# Fitting a helical minibinder to a DUF6296 protein

A surface made of exposed strands poses an awkward chemical problem: small nonpolar side chains lie next to charged and polar groups, and a binder must cover the former without stranding the latter away from water. Here the target is a DUF6296 family protein from Streptomycetaceae, and the binder meets it with its first and third helices. All structures and binding outcomes below come from computation, and none has been measured.

Target sequence: MTISPGSAYALRLRDAVGTVRPAVVTASTRTGPAGHRVFADSDGALQVEIACTGEHRILRSARGLRIISAACLS

Starting binder: SEEAQRRFRKFARRLAKKAEKVQKKMKGKSPKEKQKLIKKFGRELGKMLKQAKGINKRKARKAAKFMFEWPVSENPGLDSEKNRNFFDKILNQ

Backbone model:
């Protein structure tokens, strides 16, 4: 199972002070250290590796940011 | 296409910024005031969807629905089912 270049995920994020915020990330051409596609927001400040199984890890983000949930949009 | 993906990213960022603004505005408000803000937000998202060009409409609608439902879910005093139905009607206009 592969994630197409048009794939996107809706994320619920928790920042360092506990505030929940939404984000959408879309597939890039890069792969992460675990070999899965890297997804990013529009300016690249948030980068997340997401497996086709739904497992995810943050590669780049604001300090203390954690993913609460991820849902595929495509 | 690469351009459609770029346009979707910008559209989604705009959605997220608007959702965060609405959530901030609702802080300290009564349930009635929050419901008014949510309805206004939903109509604004519907307008953004109608004006969007060069993006996958199905994906854009899913993103808008996520961003609309997020502030509703953060405010338990709001009726999630009624608001979902409200926005579904907007999406079908």
């Amino acid at each position: 199972m592969t994630i197409s270049p048009g794939s996107a995920y809706a994320l619920r994020l928790r920042d360092a002070v506990g505030t929940v915020r939404p984000a959408v990330v879309t597939a890039s051409t890069r792969t992460g250290p675990a070999g899965h596609r890297v997804f990013a927001d529009s300016d690249g400040a948030l980068q997340v590796e997401i497996a086709c199984t739904g497992e995810h890890r943050i590669l780049r983000s604001a300090r203390g940011l954690r993913i609460i949930s991820a849902a595929c949009l495509s | 296409s690469e351009e459609a993906q770029r346009r979707f990213r910008k559209f989604a960022r705009r959605l997220a910024k608007k959702a965060e603004k609405v959530q901030k505005k609702m802080k300290g408000k009564s349930p009635k005031e929050k419901q008014k803000l949510i309805k206004k937000f939903g109509r604004e998202l519907g307008k953004m969807l109608k004006q969007a060009k060069g993006i996958n409409k199905r994906k854009a609608r899913k993103a808008a629905k996520f961003m609309f439902e997020w502030p509703v879910s953060e405010n338990p005093g709001l009726d999630s089912e009624k608001n979902r139905n409200f926005f579904d009607k907007i999406l079908n206009q």

Each step makes one or more substitutions in the parent sequence, meaning the best binder so far, and is compared with it.

## The polar rim and helix 3

Q: Binder Ser73, in helix 3, hydrogen-bonds to target Arg12. Is the S73D variant better, worse or tied?

A: Worse, by prediction. Asp73 forms a salt bridge with target Arg12, while binder Arg9 loses a hydrogen bond to the target backbone. The new charge pair looks favorable, so the local contacts do not explain the decline.

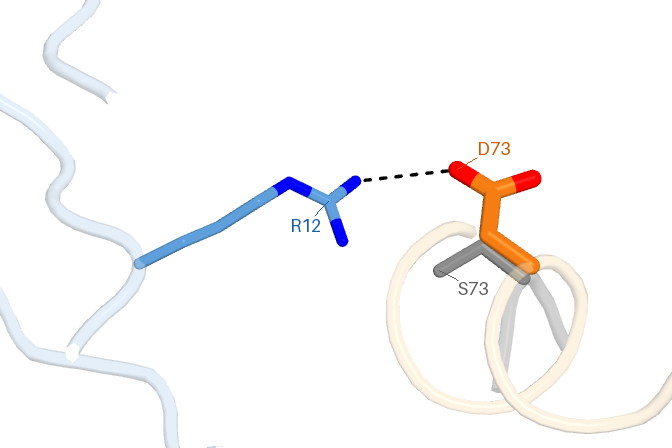
S73D beside target Arg12, with the old side chain gray, the new one orange and target residues blue. Only one of the repeated predictions is pictured each time, with dashes for its possible hydrogen bonds; only those that persist from model to model count as bonds in the text.

Q: Binder Arg13 bonds with target Ser42 and Asp43, and binder Phe66 covers target Ala10, Arg12 and Pro22. Is it true that R13K+F66H binds more poorly?

A: Yes, predicted binding is far poorer. Lys13 keeps the salt bridge to Asp43 but not the hydrogen bond to Ser42, and His66 lies against target Ala10 and Leu73. A smaller, more polar ring may cover this patch less well, though neither substitution is isolated.

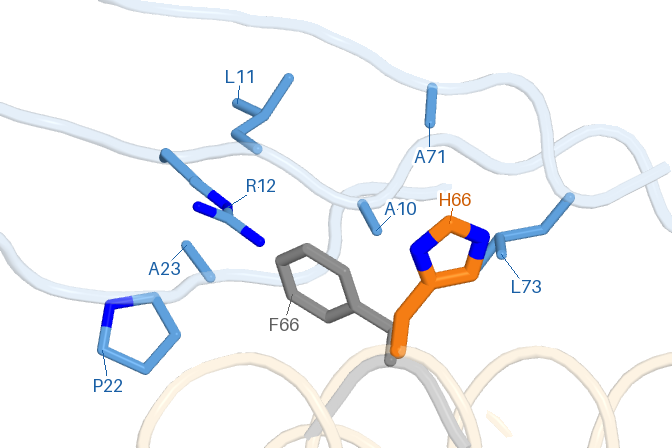
F66H among target Ala10, Arg12, Pro22 and Leu73.

Q: Binder Arg13 holds target Ser42 and Asp43, Lys62 bonds to the backbone of target Leu73, and Glu74 touches target Val20. Would R13K+K62R+E74D mature affinity?

A: No, it erodes modelled affinity. Arg62 adds a backbone hydrogen bond to target Cys72, but Lys13 only grazes its partners and Asp74 has no lasting contact. The two shorter side chains may lack the necessary reach.

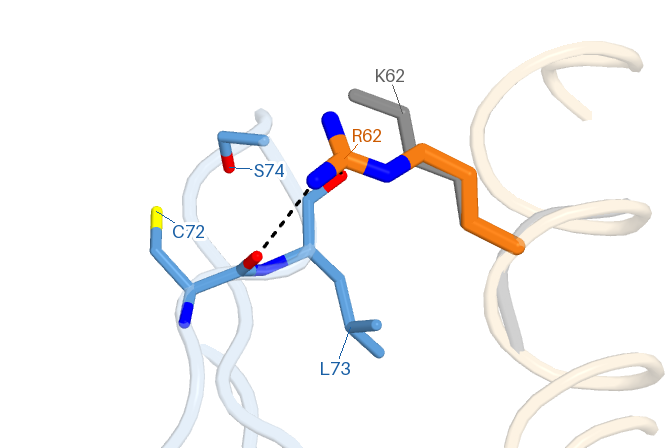
K62R near target Cys72, Leu73 and Ser74.

Q: Binder Lys59, in helix 3, hydrogen-bonds to the backbone of target Gly6. Should K59M be considered a downgrade?

A: No, it is a predicted upgrade and joins the parent sequence. Met59 trades that bond for packing against target Ile3 and Ser74. An uncharged, flexible side chain plausibly settles more easily between the two ends of the target chain.

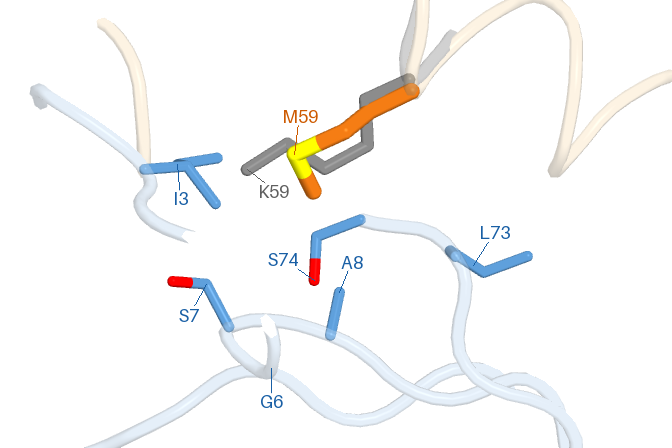
K59M with target Ile3, Gly6, Leu73 and Ser74.

## The strand face

Q: Binder Glu20, in helix 1, forms a salt bridge with target Arg21 and touches target Pro22. With E20R, would binding get stronger?

A: No, it is expected to stay about the same, so Glu20 remains. Arg20 rests against both residues despite the nearby like charge. The salt bridge probably contributes little, perhaps because water screens it.

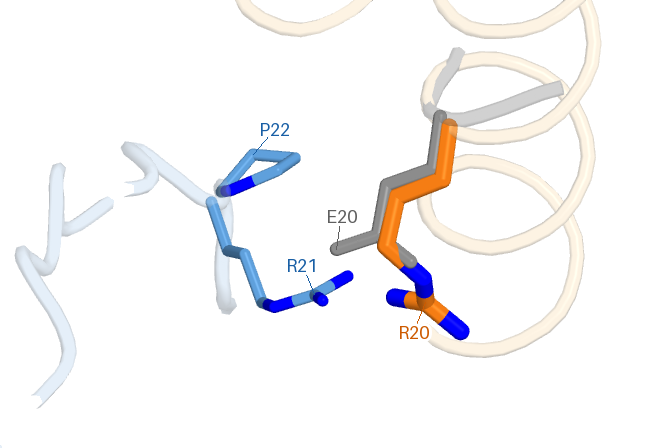
E20R opposite target Arg21 and Pro22.

Q: Binder Phe8, in helix 1, lies across target Ala8, Val24 and Thr26. Does F8I rate as better, worse or a tie?

A: Far worse, as computed. Ile8 only brushes Thr26, which binder Gln5 now contacts. Isoleucine is also hydrophobic, so the loss suggests that spanning these small side chains takes the ring's length and breadth.

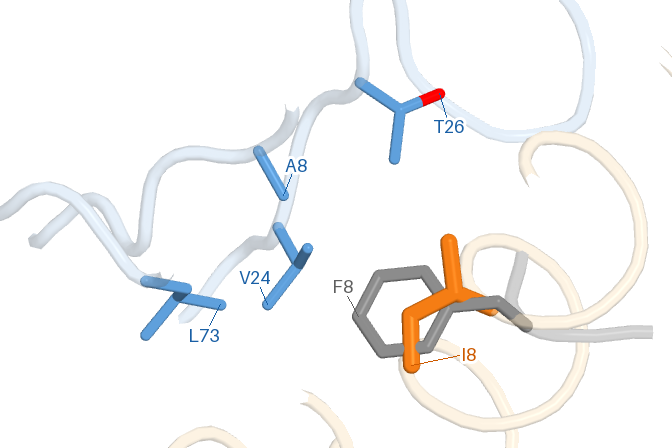
F8I over target Ala8, Val24, Thr26 and Leu73.

Q: Binder Phe66 sits on target Ala10, Arg12 and Pro22. Does F66R bind more poorly than the parent sequence?

A: Yes, according to the prediction. Arg66 touches target Ala10 and Ala71 but leaves Arg12 and Pro22. A positive side chain probably suits the neighborhood of a target arginine less well than a neutral ring does.

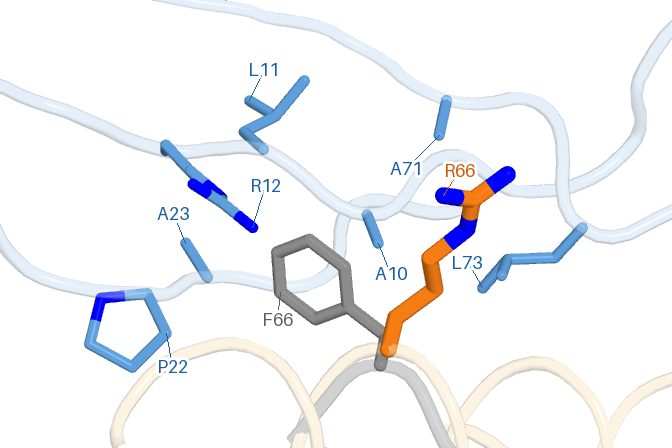
F66R with target Ala10, Arg12, Pro22 and Ala71.

Q: Binder Ala16, in helix 1, hardly reaches target Pro22, and binder Ile38, in helix 2, has no stable target contact. Is A16V+I38A affinity-maturing?

A: Yes, predicted affinity rises, and both are carried forward. Val16 meets target Ala23. Binder Phe66 shifts from target Pro22 toward Ala71, and binder Arg13 loses its hydrogen bond to target Ser42. Valine likely fills a gap, though an indirect effect of Ala38 cannot be excluded.

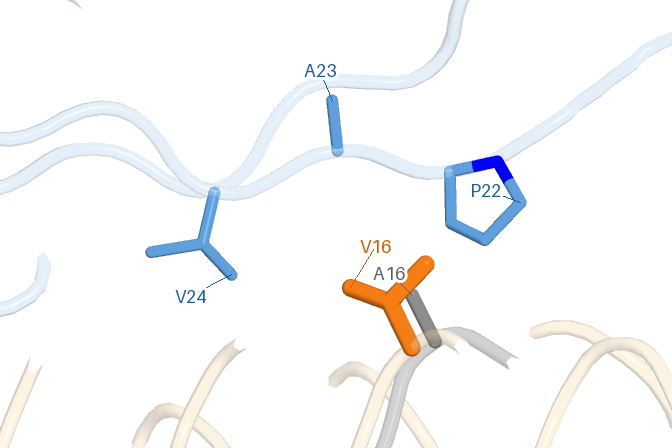
A16V beside target Pro22, Ala23 and Val24.

## Helix 3 and its neighbors

Q: Binder Lys62 contacts target Leu73 and Ser74, Phe66 covers target Ala10, Leu11, Arg12 and Ala71, and Ser73 skims target Arg12. Is K62R+F66L+S73E a downgrade?

A: No, it is modelled as a lateral move and is not kept. Leu66 makes only glancing contact, but Glu73 forms a salt bridge with target Arg12, and Arg62 bonds to the backbone of target Cys72. These contacts may offset the missing ring.

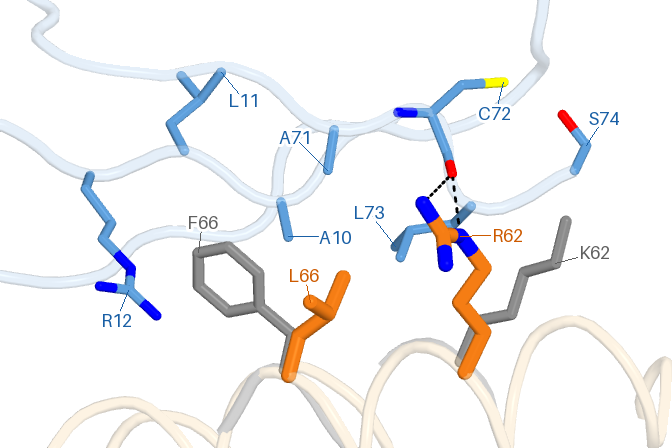
F66L and K62R with target Ala10, Arg12, Cys72 and Leu73.

Q: Binder Met59 rests on target Gly6 and Ser74, and Phe66 on the patch around target Ala10. If the binder carried M59V+F66E, would it bind more strongly?

A: No, computed binding is about level, and the parent sequence stands. Val59 touches target Leu73 and Ser74, while Glu66 keeps only Ala10. The contacts do not explain why so much lost packing is tolerated.

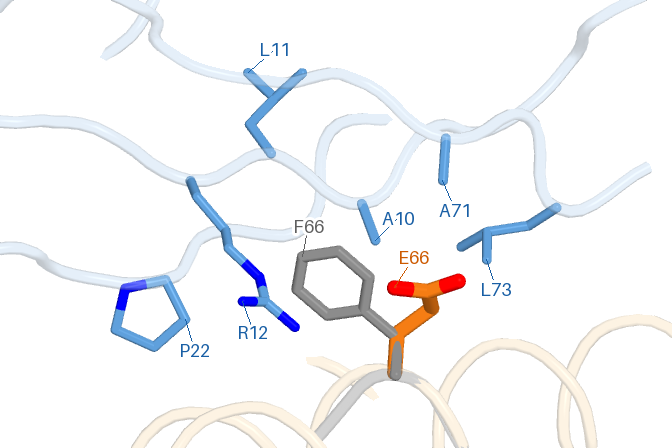
F66E near target Ala10, Leu11, Arg12 and Ala71.

Q: Binder Gln5 touches target Pro5, Ala63 touches target Leu73, and Phe66 covers its usual patch. Which describes Q5R+A63G+F66V: better, worse or tie?

A: Worse, in the prediction. Arg5 moves to target Ile3, Gly63 nearly loses Leu73, and Val66 reaches only target Ala10. Thinner packing is a likely cause, and glycine may also loosen helix 3.

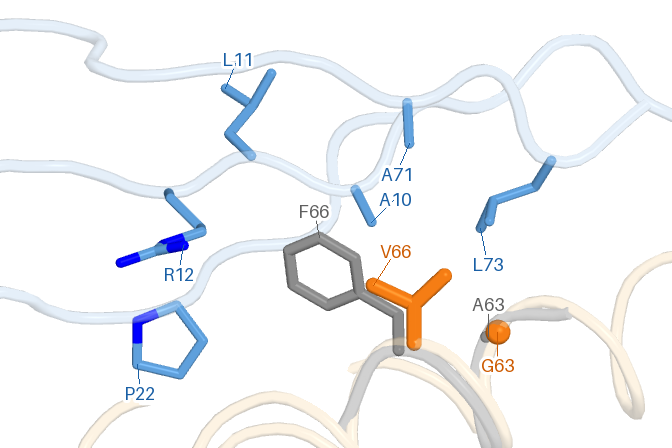
F66V and A63G with target Ala10, Arg12, Ala71 and Leu73.

Q: Binder Val16 meets target Ala23, Phe66 the patch around target Ala10, and Glu74 target Val20. Is it fair to say that V16A+F66I+E74R binds more poorly?

A: Yes, it is predicted to bind much more poorly. Ala16 touches target Pro22 instead, Ile66 retains only Ala10, and Arg74, still on Val20, brings positive charge near target Arg12. Lost packing and repulsion may add up.

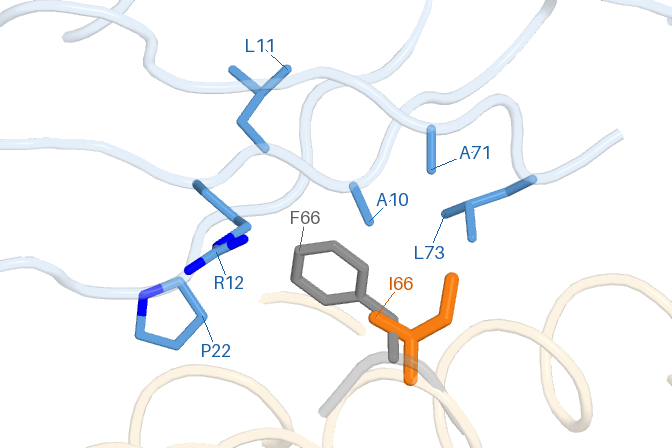
F66I among target Ala10, Leu11, Arg12 and Ala71.

## Where both helices cross the strands

Q: In helix 1, binder Arg9 leans on target Thr26 and Ala12 on target Val24. Would R9S+A12L count as affinity maturation?

A: No, expected affinity falls sharply. Ser9 touches target Ser42 and Leu12 stays on Val24, but binder Phe8 loses target Ala8 and Val24, and binder Val16 loses target Ala23. The bulkier leucine may prop the helix away, although Ser9 could share the blame.

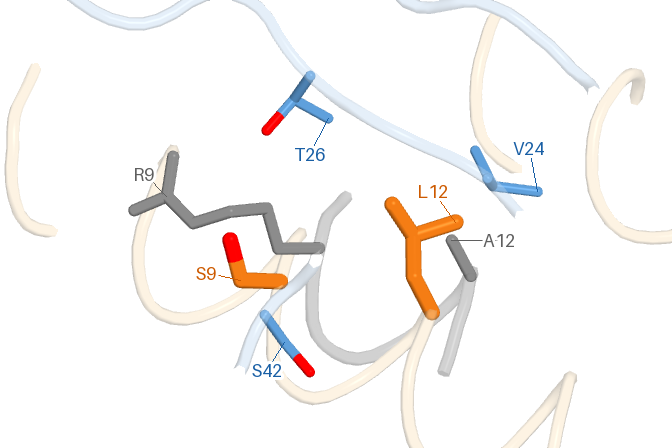
A12L and R9S with target Val24, Thr26 and Ser42.

Q: Binder Glu20 touches target Pro22, Trp70 lies on target Val20 and Pro22, and binder Pro71 makes no lasting contact. Should we consider E20R+W70L+P71I a downgrade?

A: No, it is a computed upgrade, and all three enter the parent sequence. Arg20 lies along target Arg21 and Pro22, Leu70 fits against target Arg12 and Pro22, and Ile71 stays off the target. Since E20R alone was neutral earlier, leucine's fit or a more regular helix without proline seems the likelier cause.

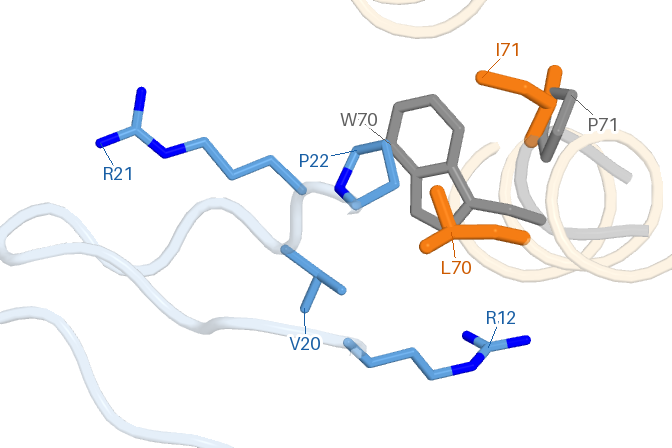
W70L and P71I with target Arg12, Val20, Arg21 and Pro22.

Q: Binder Arg13 contacts target Ser42 and Asp43, Lys62 target Leu73, and Phe66 the patch around target Ala10. Would R13H+K62T+F66V strengthen binding?

A: No, it is predicted to weaken it. His13 hydrogen-bonds to Ser42 but lacks the salt bridge, Thr62 still touches Leu73, and Val66 keeps only Ala10. Reduced coverage by valine is again a plausible contributor.

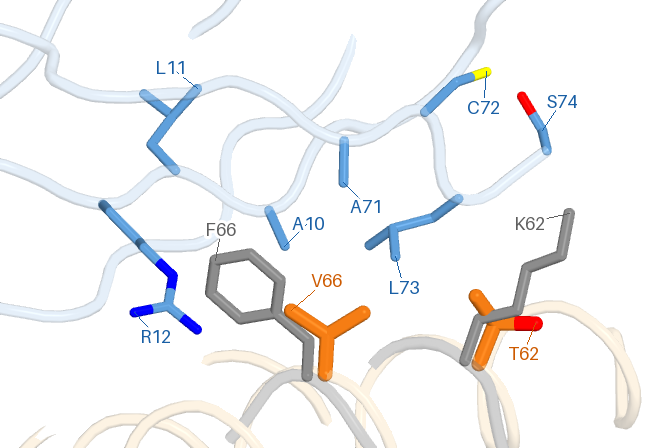
F66V and K62T near target Ala10, Arg12, Ala71 and Leu73.

## The acidic loop and the opposite edge

Q: Binder Arg9 touches target Thr26, while Arg13 touches target Ser42 and pairs with target Asp43. Is R9H+R13G better, worse or a tie?

A: A predicted tie, so it is not adopted. Gly13 scarcely meets the loop, but His9 hydrogen-bonds to Thr26 and the backbone of target Asp41. Either those bonds compensate or the salt bridge matters little.

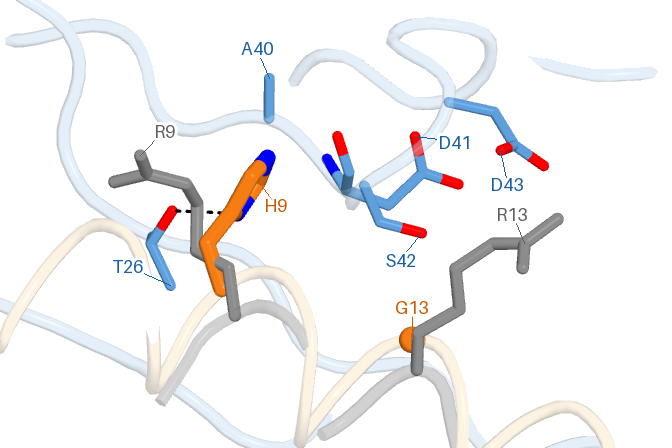
R9H and R13G with target Thr26, Asp41, Ser42 and Asp43.

Q: Binder Arg13 still holds target Ser42 and Asp43. Is R13Y a poorer binder than the parent sequence?

A: No, modelled binding is comparable, and Arg13 stays. Tyr13 rests on Ser42 without a salt bridge, which suggests that this charge pair is dispensable.

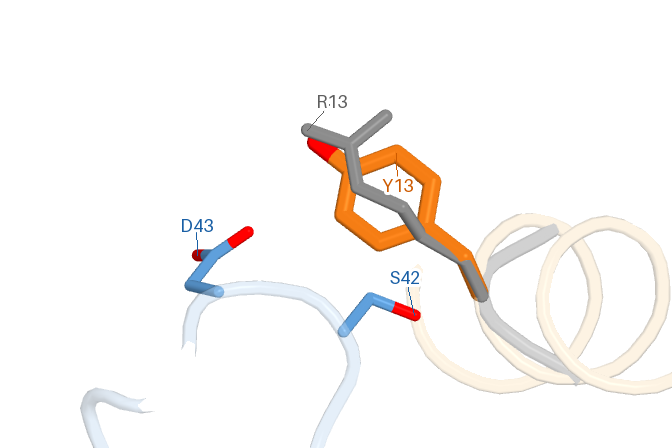
R13Y beside target Ser42 and Asp43.

Q: Binder Glu69, in helix 3, only just reaches target Arg12. Would E69D mature affinity?

A: No, predicted affinity stays flat, and Glu69 is retained. Asp69 is just as marginal a contact, so shortening the side chain presumably has little to disturb.

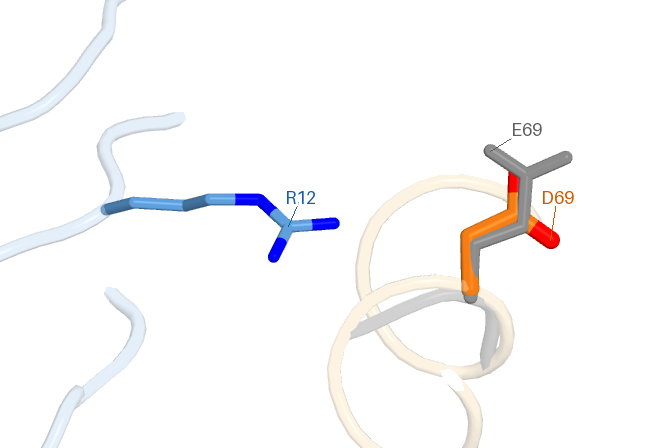
E69D near target Arg12.

## The whole interface

The best design carries A16V+E20R+I38A+K59M+W70L+P71I. It is predicted to bind far better than the start, with a confidently modelled interface.

Final binder: SEEAQRRFRKFARRLVKKARKVQKKMKGKSPKEKQKLAKKFGRELGKMLKQAKGINKRMARKAAKFMFELIVSENPGLDSEKNRNFFDKILNQ

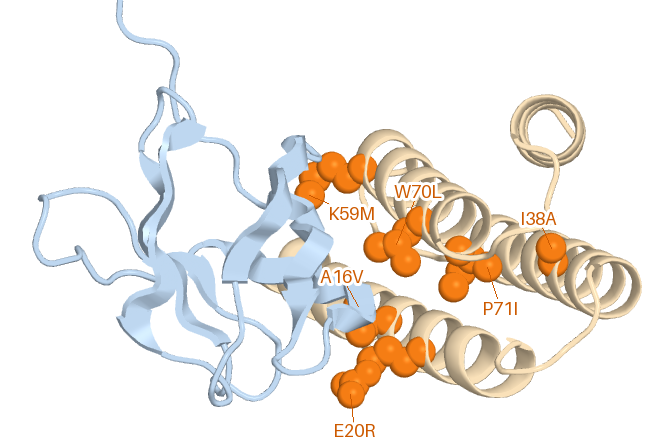
The final complex, with the target pale blue, the binder pale orange and side chains that differ from the start as orange spheres.

The predictions favor close nonpolar coverage of the target's strands. On binder helix 1, that means a broad ring at position 8, a small residue at 12 facing target Val24, and valine at 16. On helix 3, they favor methionine over lysine at 59, alanine at 63, and Leu70 together with Ile71. Phenylalanine gives the widest coverage at 66: no variant replacing it improves, though leucine and glutamate tie when accompanied by other substitutions.

Charge pairs appear to matter less, since those at binder positions 13 and 20 can go at little predicted cost and adding one at 73 brings no gain. The predictions argue against shrinking Phe8 or putting arginine at 66 and, less directly, against bulk at 12, valine or isoleucine at 66, and a positive charge at 74 beside target Arg12.